# Changing an antibody against a colicin D immunity domain protein

The target was the colicin D immunity protein domain-containing protein from Mycolicibacterium.

Target sequence: MIDHEKRLPDIFVYTDLIDRFIENSITASEFESAFLRAIKQEQRILGNPVYPILQELFEDTDAYVSDPSLRTEPEDLDDEQLRACARRARQALREVGYL

Starting antibody Fv, numbered sequentially along each chain: VH: EVQLVESGGGLVQPGGSLRLSCAASGFKFSRSLMNWVRQAPGKGLEWVGEIYAKFFKYTTHYAESVKGRFTISRDDSKNSLYLQMNSLKTEDTAVYYCARLGDYKVTGRGLKSLDSPWGQGTTVTVSS VL: DIVMTQTPLSLSVTPGQPASISCKSSQSLTAGNGRTFFNWVLQKPGQSPQRLIYEASKRDSGVPDRFSGSGSGTDFTLKISRVEAEDVGVYYCMQDLYIPTFGQGTKLEIK

This is the structural model for those sequences.
């Protein structure tokens, strides 16, 4: 049987990373590396339920600075600020029907 | 105020090429999902293609009817969207609009639809 | 692609009377918590398209309250409680769940 129609794309690669980070199963640095890599490799048509959520979390993750001595700008995020961003992304994904 | 202005339309022969431009102002163009939509004379609206923002490497998608012949690009430093049309056919004759369609932002209360501006259009005529 | 099918394709209405336009999508446009990726777009004679309704039922800025949108899933309706002369034009439904697609349009005329 060929599945030729989907309601929402399978985004397990992102939800898995988000959940692991929220639950402290991976560190903020590990989340940053894996999430940015997943985004850079993404070529699917994700649609509007997902695209703006991933875009915002990408922008947040790009602002994260793992080394406290390198956090020199007001917009730089620490580990717990990034975790708050991930929780916000998770809630937005729930709103559109994931999780 | 939010504004989109298309330009570059004109008369071209079948097999020819034409480049359309769209100048944007009044919104954060660099994060916006931008679209080209066309309307043949007396016909309905037909989506032509889209281009994502930089975070998705400016990935583009096209309607099957134009795939391989049309290329969308953008220059975020100039707030400009482009449509390069090659190997034009008479059925490409239309008014071409640039538009922000399906653009959303995340708020503390979930997703919120953003304004959906359309330009005034630029006319492309493909005729011998 | 998600196919959007409008009915009727043409509508002739006496001023002051109600009008109703239906649109069906080939798949659900409603996400889990009820967010619906469905829009109505109006193109008045000689003008570019403009969004009228977003998220199925929310009026865009400046849209009179005689316009109301409803529906979820695959079935959507635009109602005009009292048609006025300025309402003439072509009404398109449009989904923005994925690659945007439009219905065929409904031409509204005053008889």
């Amino acid at each position: 049987m060929i599945d030729h129609e989907k309601r929402l794309p399978d985004i397990f690669v992102y939800t898995d990373l988000i959940d692991r980070f929220i639950e402290n199963s991976i560190t903020a640095s590990e989340f940053e590396s894996a999430f940015l890599r997943a985004i850079k490799q993404e070529q699917r048509i994700l649609g509007n339920p997902v695209y703006p959520i991933l875009q915002e979390l990408f922008e947040d993750t790009d602002a994260y600075v793992s080394d406290p001595s390198l956090r020199t700008e007001p917009e730089d995020l620490d580990d717990e600020q990034l975790r708050a961003c991930a929780r916000r992304a998770r809630q937005a994904l729930r709103e559109v029907g994931y999780l | 105020e939010v504004q989109l202005v298309e330009s570059g339309g004109g008369l071209v022969q079948p097999g020819g090429s034409l480049r359309l431009s769209c100048a944007a102002s009044g919104f954060k163009f660099s994060r916006s999902l931008m679209n080209w939509v066309r309307q043949a004379p007396g016909k309905g609206l037909e989506w032509v293609g889209e281009i994502y923002a930089k975070f998705f490497k400016y990935t583009t998608h096209y309607a099957e009817s134009v795939k391989g012949r049309f290329t969308i690009s953008r220059d975020d430093s100039k707030n400009s969207l482009y449509l390069q049309m090659n190997s034009l056919k008479t059925e490409d004759t239309a008014v071409y609009y640039c538009a922000r369609l399906g653009d959303y932002k995340v708020t503390g209360r979930g997703l919120k639809s953003l304004d959906s501006p359309w330009g005034q259009g630029t006319t492309v005529t493909v005729s011998s | 692609d998600i196919v959007m099918t409008q009915t009727p394709l043409s509508l002739s209405v006496t001023p002051g009377q109600p009008a109703s336009i239906s649109c069906k999508s080939s798949q659900s446009l409603t996400a889990g918590n009820g967010r619906t990726f469905f829009n109505w777009v109006l193109q008045k004679p000689g003008q570019s398209p403009q969004r009228l309704i977003y998220e199925a039922s929310k009026r865009d800025s400046g849209v009179p309250d005689r316009f109301s949108g409803s529906g979820s899933g695959t079935d959507f309706t635009l109602k005009i409680s009292r048609v006025e002369a300025e309402d003439v034009g072509v009404y398109y439904c449009m989904q923005d769940l994925y690659i945007p697609t439009f219905g065929q349009g409904t031409k509204l005329e005053i008889k």

All structures and outcomes here were computed, not measured.

## Light Gly32 to Ser and Tyr98 to Phe

Light Gly32 had hydrogen-bonded to target Val96, and light Tyr98 to the backbone of target Arg7 and Leu8. With these changes, the binder was predicted to bind more tightly, and both were kept. Ser32 only grazed the target, while Phe98 lay against target Ile45, Leu46 and Gly47, a nonpolar patch that may suit a ring without a hydroxyl.

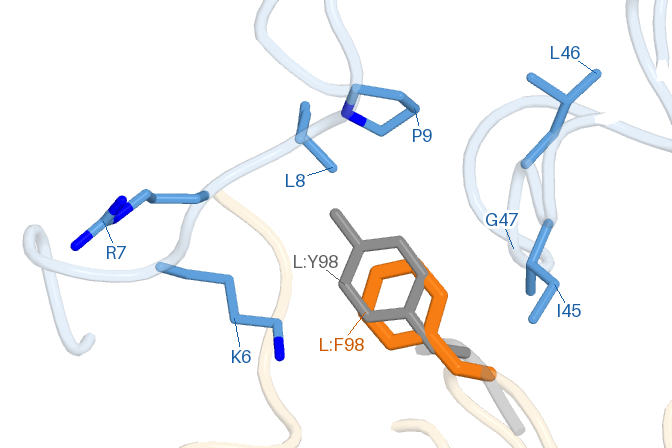
Light Tyr98 (gray) to Phe (orange), with target residues including Arg7, Ile45 and Gly47 in blue. Dashes in these pictures mark polar contacts in a single prediction; the discussion ignores those that don't recur across predictions.

## Heavy Arg31 to Phe and Tyr104 to Phe; light Ser32 to Gly and Leu97 to Val

Heavy Arg31 had salt-bridged target Glu56 and Glu59, heavy Tyr104 touched target Asn48 and Pro52, and light Leu97 touched target Pro49. These changes severely undermined the predicted interaction and were dropped. The salt bridges vanished, as did Tyr104's packing on Asn48 and Leu97's on Pro49. Heavy Phe55 also lost target Ile39, Tyr51 and Leu54, probably a costly loss of buried surface.

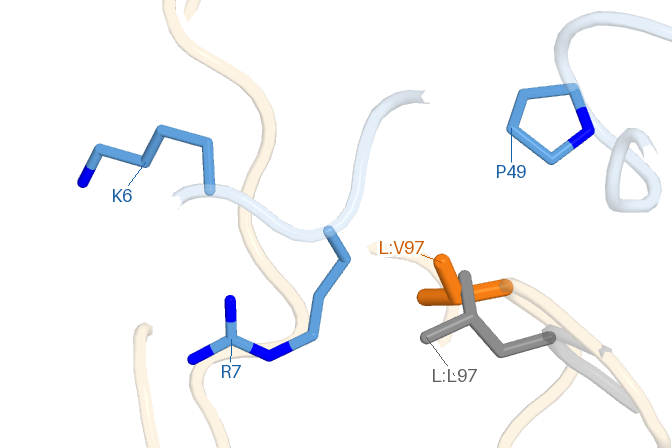
Light Leu97 to Val, near target Arg7 and Pro49.

## Heavy Tyr52 to Leu, Phe56 to Val and Gly102 to Ala; light Phe98 to Tyr

Heavy Tyr52 had touched target Tyr51, heavy Phe56 and light Phe98 shared target Leu46, and heavy Gly102 hydrogen-bonded to target Asn48. Predicted engagement fell far below that of the best design so far. No reliable structure emerged to explain why.

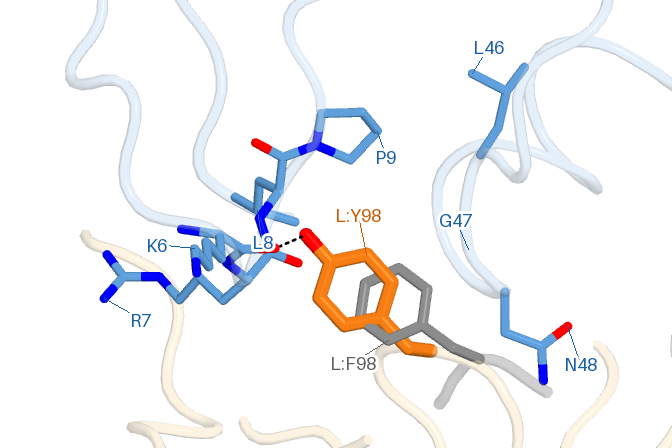
Light Phe98 to Tyr, near target Arg7 and Gly47.

## Heavy Tyr52 to Arg and Ala53 to Thr; light Ile99 to Leu

Both heavy residues had contacted target Tyr51, and light Ile99 rested on target Ile45. When the binder carried these changes, its predicted affinity fell, so none was kept. Arg52 gained a hydrogen bond to target Leu46, and Thr53's side chain bonded to target Tyr51 and Gln55. Losses perhaps outweighed these gains: Leu99 left Ile45, and heavy Arg31 left target Glu56.

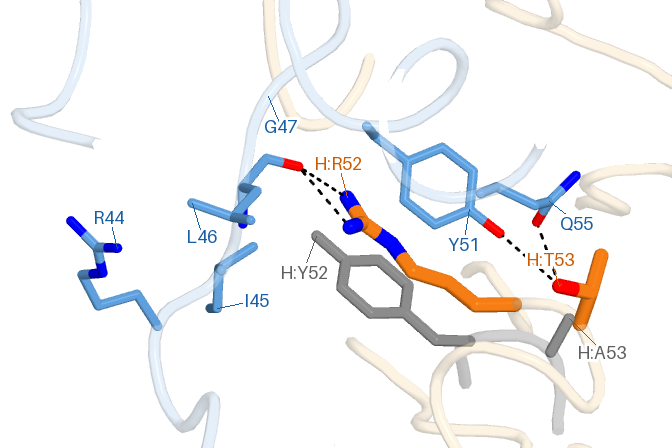
Heavy Tyr52 to Arg and Ala53 to Thr, near target Leu46, Tyr51 and Gln55.

## Heavy Arg31 to Lys, Tyr52 to Arg and Ala53 to Thr

Heavy Arg31 had bridged target Glu56 and Glu59, while the other two met target Tyr51. Once these changes were made, binding was expected to be far poorer, and they were discarded. Lys31 bridged only Glu59, and Thr53 reached target Gln55. These modest differences did not explain so large a drop.

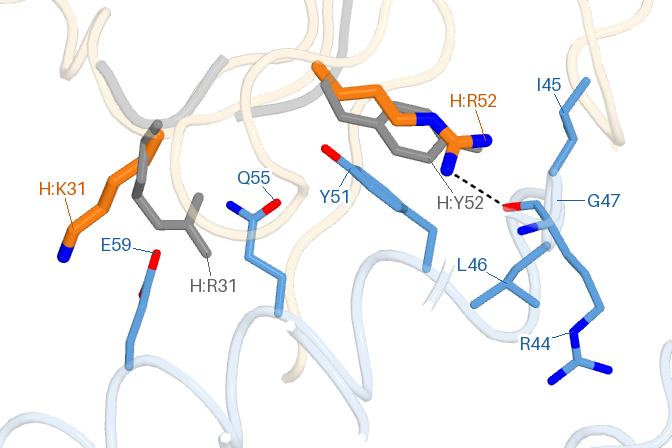
Heavy Arg31 to Lys and Tyr52 to Arg, near target Tyr51 and Glu59.

## Heavy Arg31 to Asp, Ala53 to Trp and Phe55 to Thr; light Leu97 to Tyr

Among the replaced residues, heavy Phe55 had nestled against target Ile39, Tyr51, Leu54, Gln55 and Phe58. With these changes, modelled binding was far weaker than in the best design so far, and the pose was uncertain. Removing that ring and placing Asp31 near target glutamates were plausible liabilities.

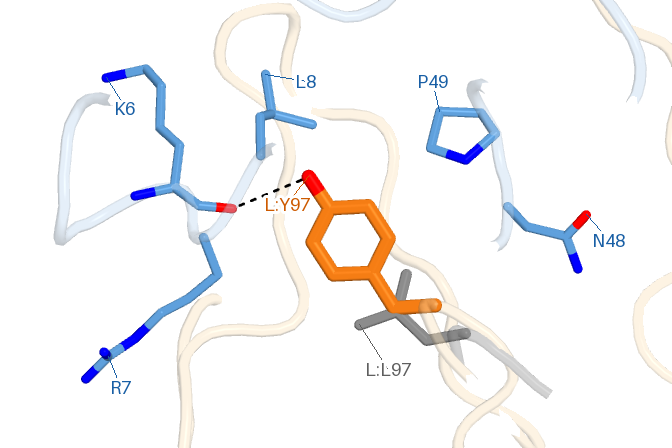
Light Leu97 to Tyr, near target Asn48 and Pro49.

## Heavy Phe55 to Tyr, Gly102 to Lys and Leu111 to Tyr

Heavy Phe55 had occupied that largely hydrophobic patch, Gly102 bonded to target Asn48, and Leu111 touched target Pro52. The changes greatly weakened the predicted interaction and were rejected. No dependable pose resulted, possibly because the larger side chains crowded the interface.

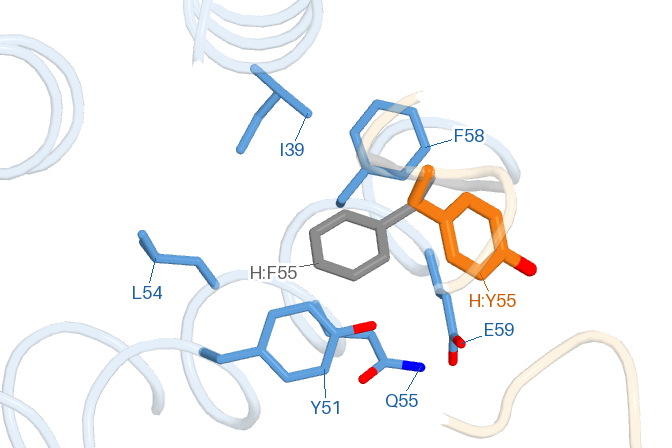
Heavy Phe55 to Tyr, near target Ile39, Leu54 and Phe58.

## Heavy Tyr52 to Arg and Ala53 to Thr

These two neighbors of target Tyr51 were now changed by themselves. Computed engagement was sharply reduced relative to the best design so far. The complex could not be placed reliably, suggesting that the pair fitted poorly in this background.

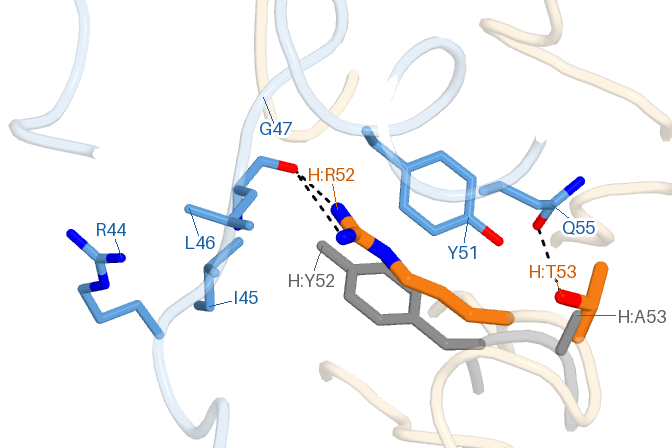
Heavy Tyr52 to Arg and Ala53 to Thr, near target Tyr51 and Gln55.

## Heavy Arg31 to Ser, Tyr52 to Arg, Ala53 to Thr and Phe56 to Met

The same pair came with replacements for heavy Arg31, which had bridged target glutamates, and heavy Phe56, which touched target Glu42 and Leu46. When the binder carried all four, its predicted affinity rose greatly, making this the best design so far.

The pose shifted. Ser31 hydrogen-bonded to target Glu59, Arg52 to the backbone of target Leu46, and Thr53 to target Tyr51 and Gln55. Met56 settled against target Ile39, Glu42 and Tyr51, and heavy Lys28 gained a salt bridge to Glu59. Ser31 and Met56 alone distinguished this mutant from the previous one, so one or both probably allowed a pose that suited the pair.

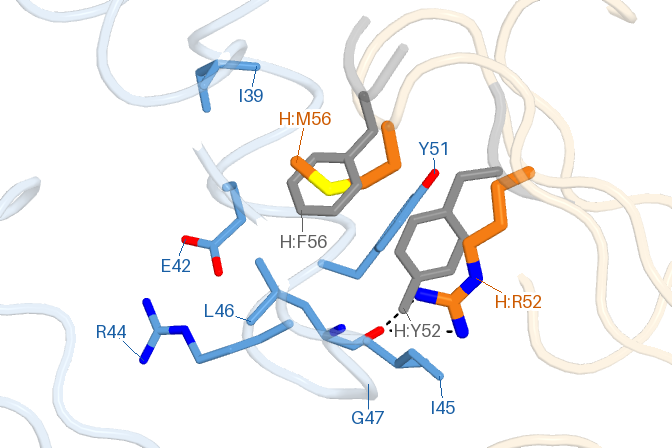
Heavy Phe56 to Met and Tyr52 to Arg, near target Ile39, Leu46 and Tyr51.

## Heavy Ser31 to Thr, Thr53 to Val, Phe55 to Trp and Leu111 to Tyr

Heavy Ser31 and Thr53 had supplied hydrogen bonds, and Phe55 and Leu111 hydrophobic packing. After these changes, binding was expected to be much poorer, and none was retained. No trustworthy pose emerged, but valine lacks threonine's hydroxyl, and the bulkier aromatics may not have fitted.

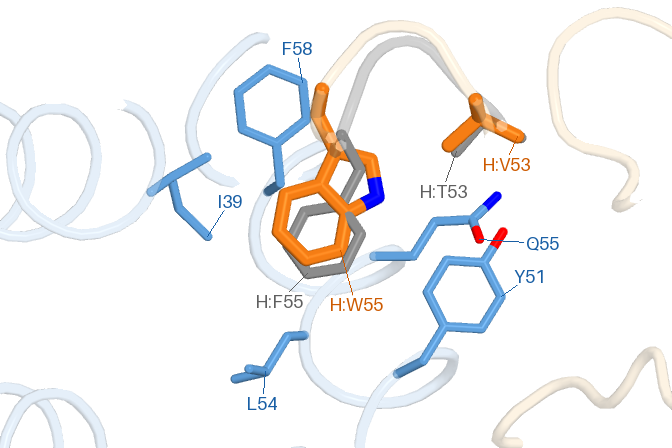
Heavy Phe55 to Trp and Thr53 to Val, near target Tyr51, Gln55 and Phe58.

## Heavy Lys28 to Arg, Lys54 to Asn and Tyr104 to Trp; light Phe98 to Ser

The lysines had bridged target Glu59 and Asp62, heavy Tyr104 touched target Asn48 and Pro52, and light Phe98 touched target Gly47. With these changes, the binder was predicted to bind far less tightly, and the mutant was dropped. Trp104 kept its contacts, so the lost salt bridges and Phe98 packing seemed likelier causes.

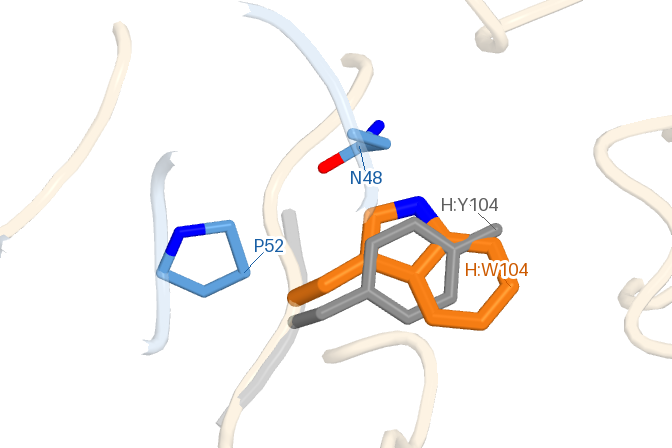
Heavy Tyr104 to Trp, near target Asn48 and Pro52.

## Heavy Leu33 to Val, Lys57 to Asp and Lys105 to Thr

Heavy Leu33 had touched target Tyr51, Lys57 bonded to the backbone of target Ile39 and Glu42, and Lys105 had no stable partner. These changes reinforced the predicted interaction and were carried forward. Val33 still touched Tyr51, Asp57 made no lasting contact, and Thr105 gained a hydrogen bond to target Glu56, which may have contributed.

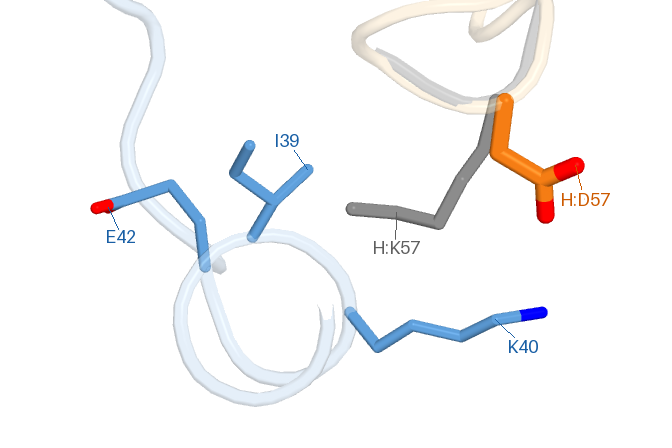
Heavy Lys57 to Asp, near target Ile39, Lys40 and Glu42.

## Heavy Ser116 to Asp; light Arg35 to Leu

Heavy Ser116 had lacked a target partner, whereas light Arg35 salt-bridged target Glu95. Predicted engagement was comparable to that of the best design so far, which stayed in place. Neither new residue held the target, suggesting that the bridge was dispensable.

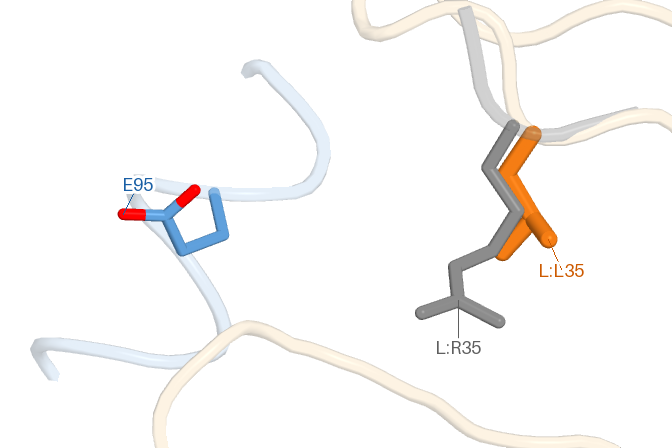
Light Arg35 to Leu, near target Glu95.

## Light Ser32 to Pro, Arg35 to Leu and Phe98 to Thr

Light Ser32 had grazed target Val96, Arg35 bridged target Glu95, and Phe98 touched target Arg7 and Gly47. When the binder carried these changes, its predicted affinity held steady, and they were not adopted. Pro32 met target Leu8 and Gly97, perhaps offsetting the contacts lost at the other two positions.

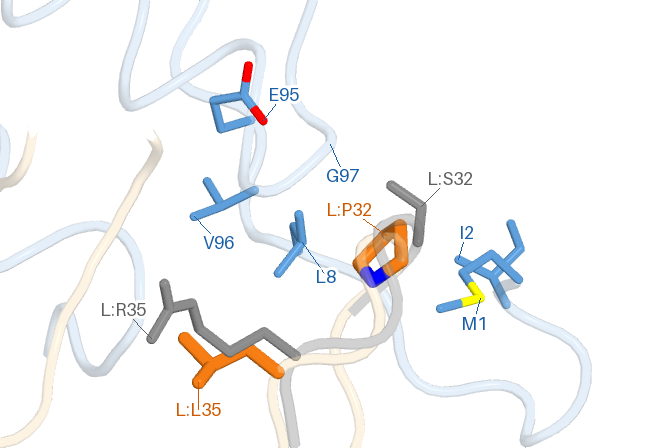
Light Ser32 to Pro and Arg35 to Leu, near target Leu8, Glu95 and Gly97.

## Heavy Ser31 to Gln, Thr105 to Pro, Gly108 to Asp and Leu111 to Val

Heavy Ser31 and Thr105 had bonded to target glutamates, Gly108 skimmed target Arg88, and Leu111 covered target Pro49, Pro52 and Ile53. Once these changes were made, binding was expected to be far poorer, and they were discarded. Gln31 kept its hydrogen bonds, but the other three were disengaged. Proline may have distorted CDR-H3, and valine may have been too short.

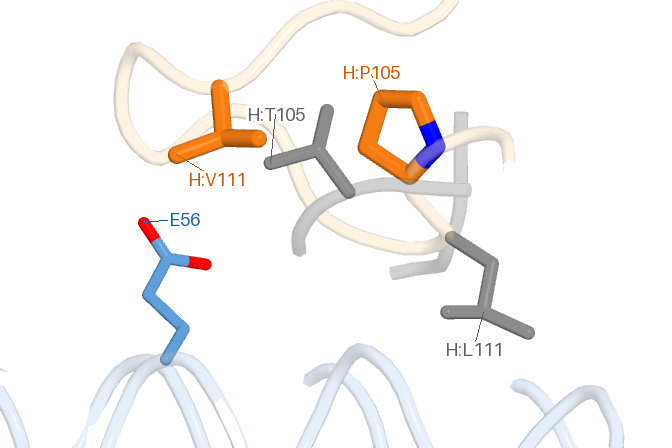
Heavy Leu111 to Val and Thr105 to Pro, with target Glu56 and the old binder overlaid on the new pose.

## Heavy Ser31 to Tyr; light Ser32 to Gly, Arg35 to Ala and Asp96 to Tyr

These residues had met target Glu59, Val96, Glu95 and Asn48, respectively. With the changes, the binder was predicted to bind about as tightly, and none was kept. Tyr31 lay against target Glu56 and Glu59, perhaps compensating for salt bridges lost at heavy Lys28 and light position 35. Tyr96 preserved the backbone bond to Asn48, which needs no particular side chain.

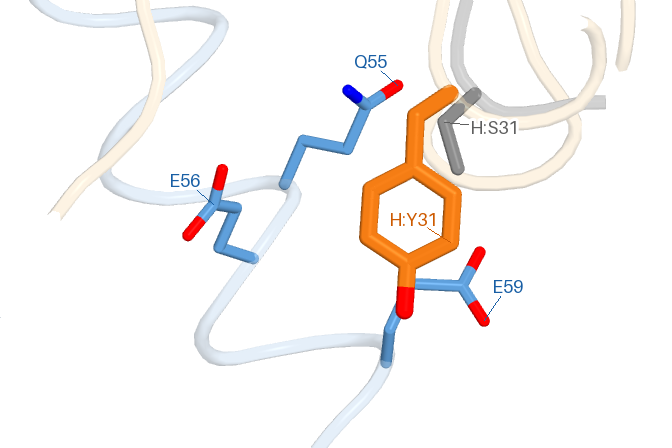
Heavy Ser31 to Tyr, near target Gln55, Glu56 and Glu59.

## Heavy Lys54 to Glu and Gly110 to His; light Leu97 to Asn

Heavy Lys54 had bridged target Asp62, heavy Gly110 brushed target Glu95, and light Leu97 touched target Arg7. The predicted interaction was essentially undisturbed, and the best design so far stood. Glu54 put like charges together at Asp62, possibly balanced by new hydrogen bonds from His110 to Glu95 and from Asn97 to target Lys6.

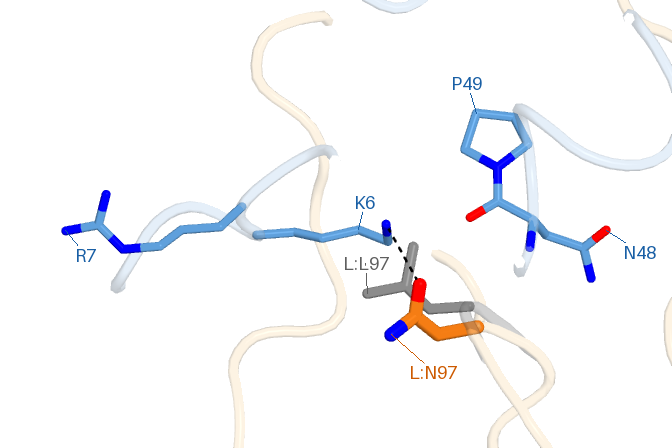
Light Leu97 to Asn, near target Lys6, Arg7 and Asn48.

## What this target wants from a binder

The best design combined light Ser32 and Phe98 with heavy Ser31, Val33, Arg52, Thr53, Met56, Asp57 and Thr105. Its interface was confidently modelled, and its predicted binding far exceeded that of the start.

Final sequence: VH: EVQLVESGGGLVQPGGSLRLSCAASGFKFSSSVMNWVRQAPGKGLEWVGEIRTKFMDYTTHYAESVKGRFTISRDDSKNSLYLQMNSLKTEDTAVYYCARLGDYTVTGRGLKSLDSPWGQGTTVTVSS VL: DIVMTQTPLSLSVTPGQPASISCKSSQSLTASNGRTFFNWVLQKPGQSPQRLIYEASKRDSGVPDRFSGSGSGTDFTLKISRVEAEDVGVYYCMQDLFIPTFGQGTKLEIK

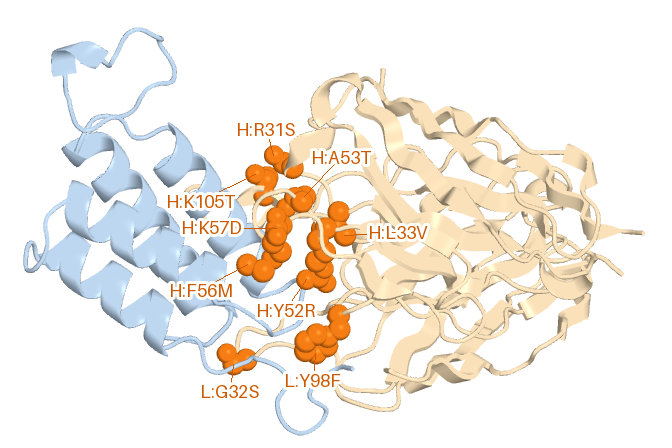
The final complex, with the target pale blue, the binder pale orange and changed side chains as orange spheres.

The predictions favored hydrophobic packing along the target helix around Tyr51, from heavy Phe55, Tyr104, Val106 and Leu111, with backbone hydrogen bonds from both chains to target Asn48. They favored hydrogen-bonding Arg52 and Thr53 in the heavy chain, though these improved the design only when introduced with Ser31 and flexible Met56. Small hydroxyl side chains at heavy 31 and 105 suited target Glu59 and Glu56, while light positions 32 and 35 tolerated variety.

The predictions argued against replacing heavy Phe55, Gly102 or Leu111, or losing the salt bridges of heavy Lys28 and Lys54 together. Every such mutant fared far worse, although each also carried other changes.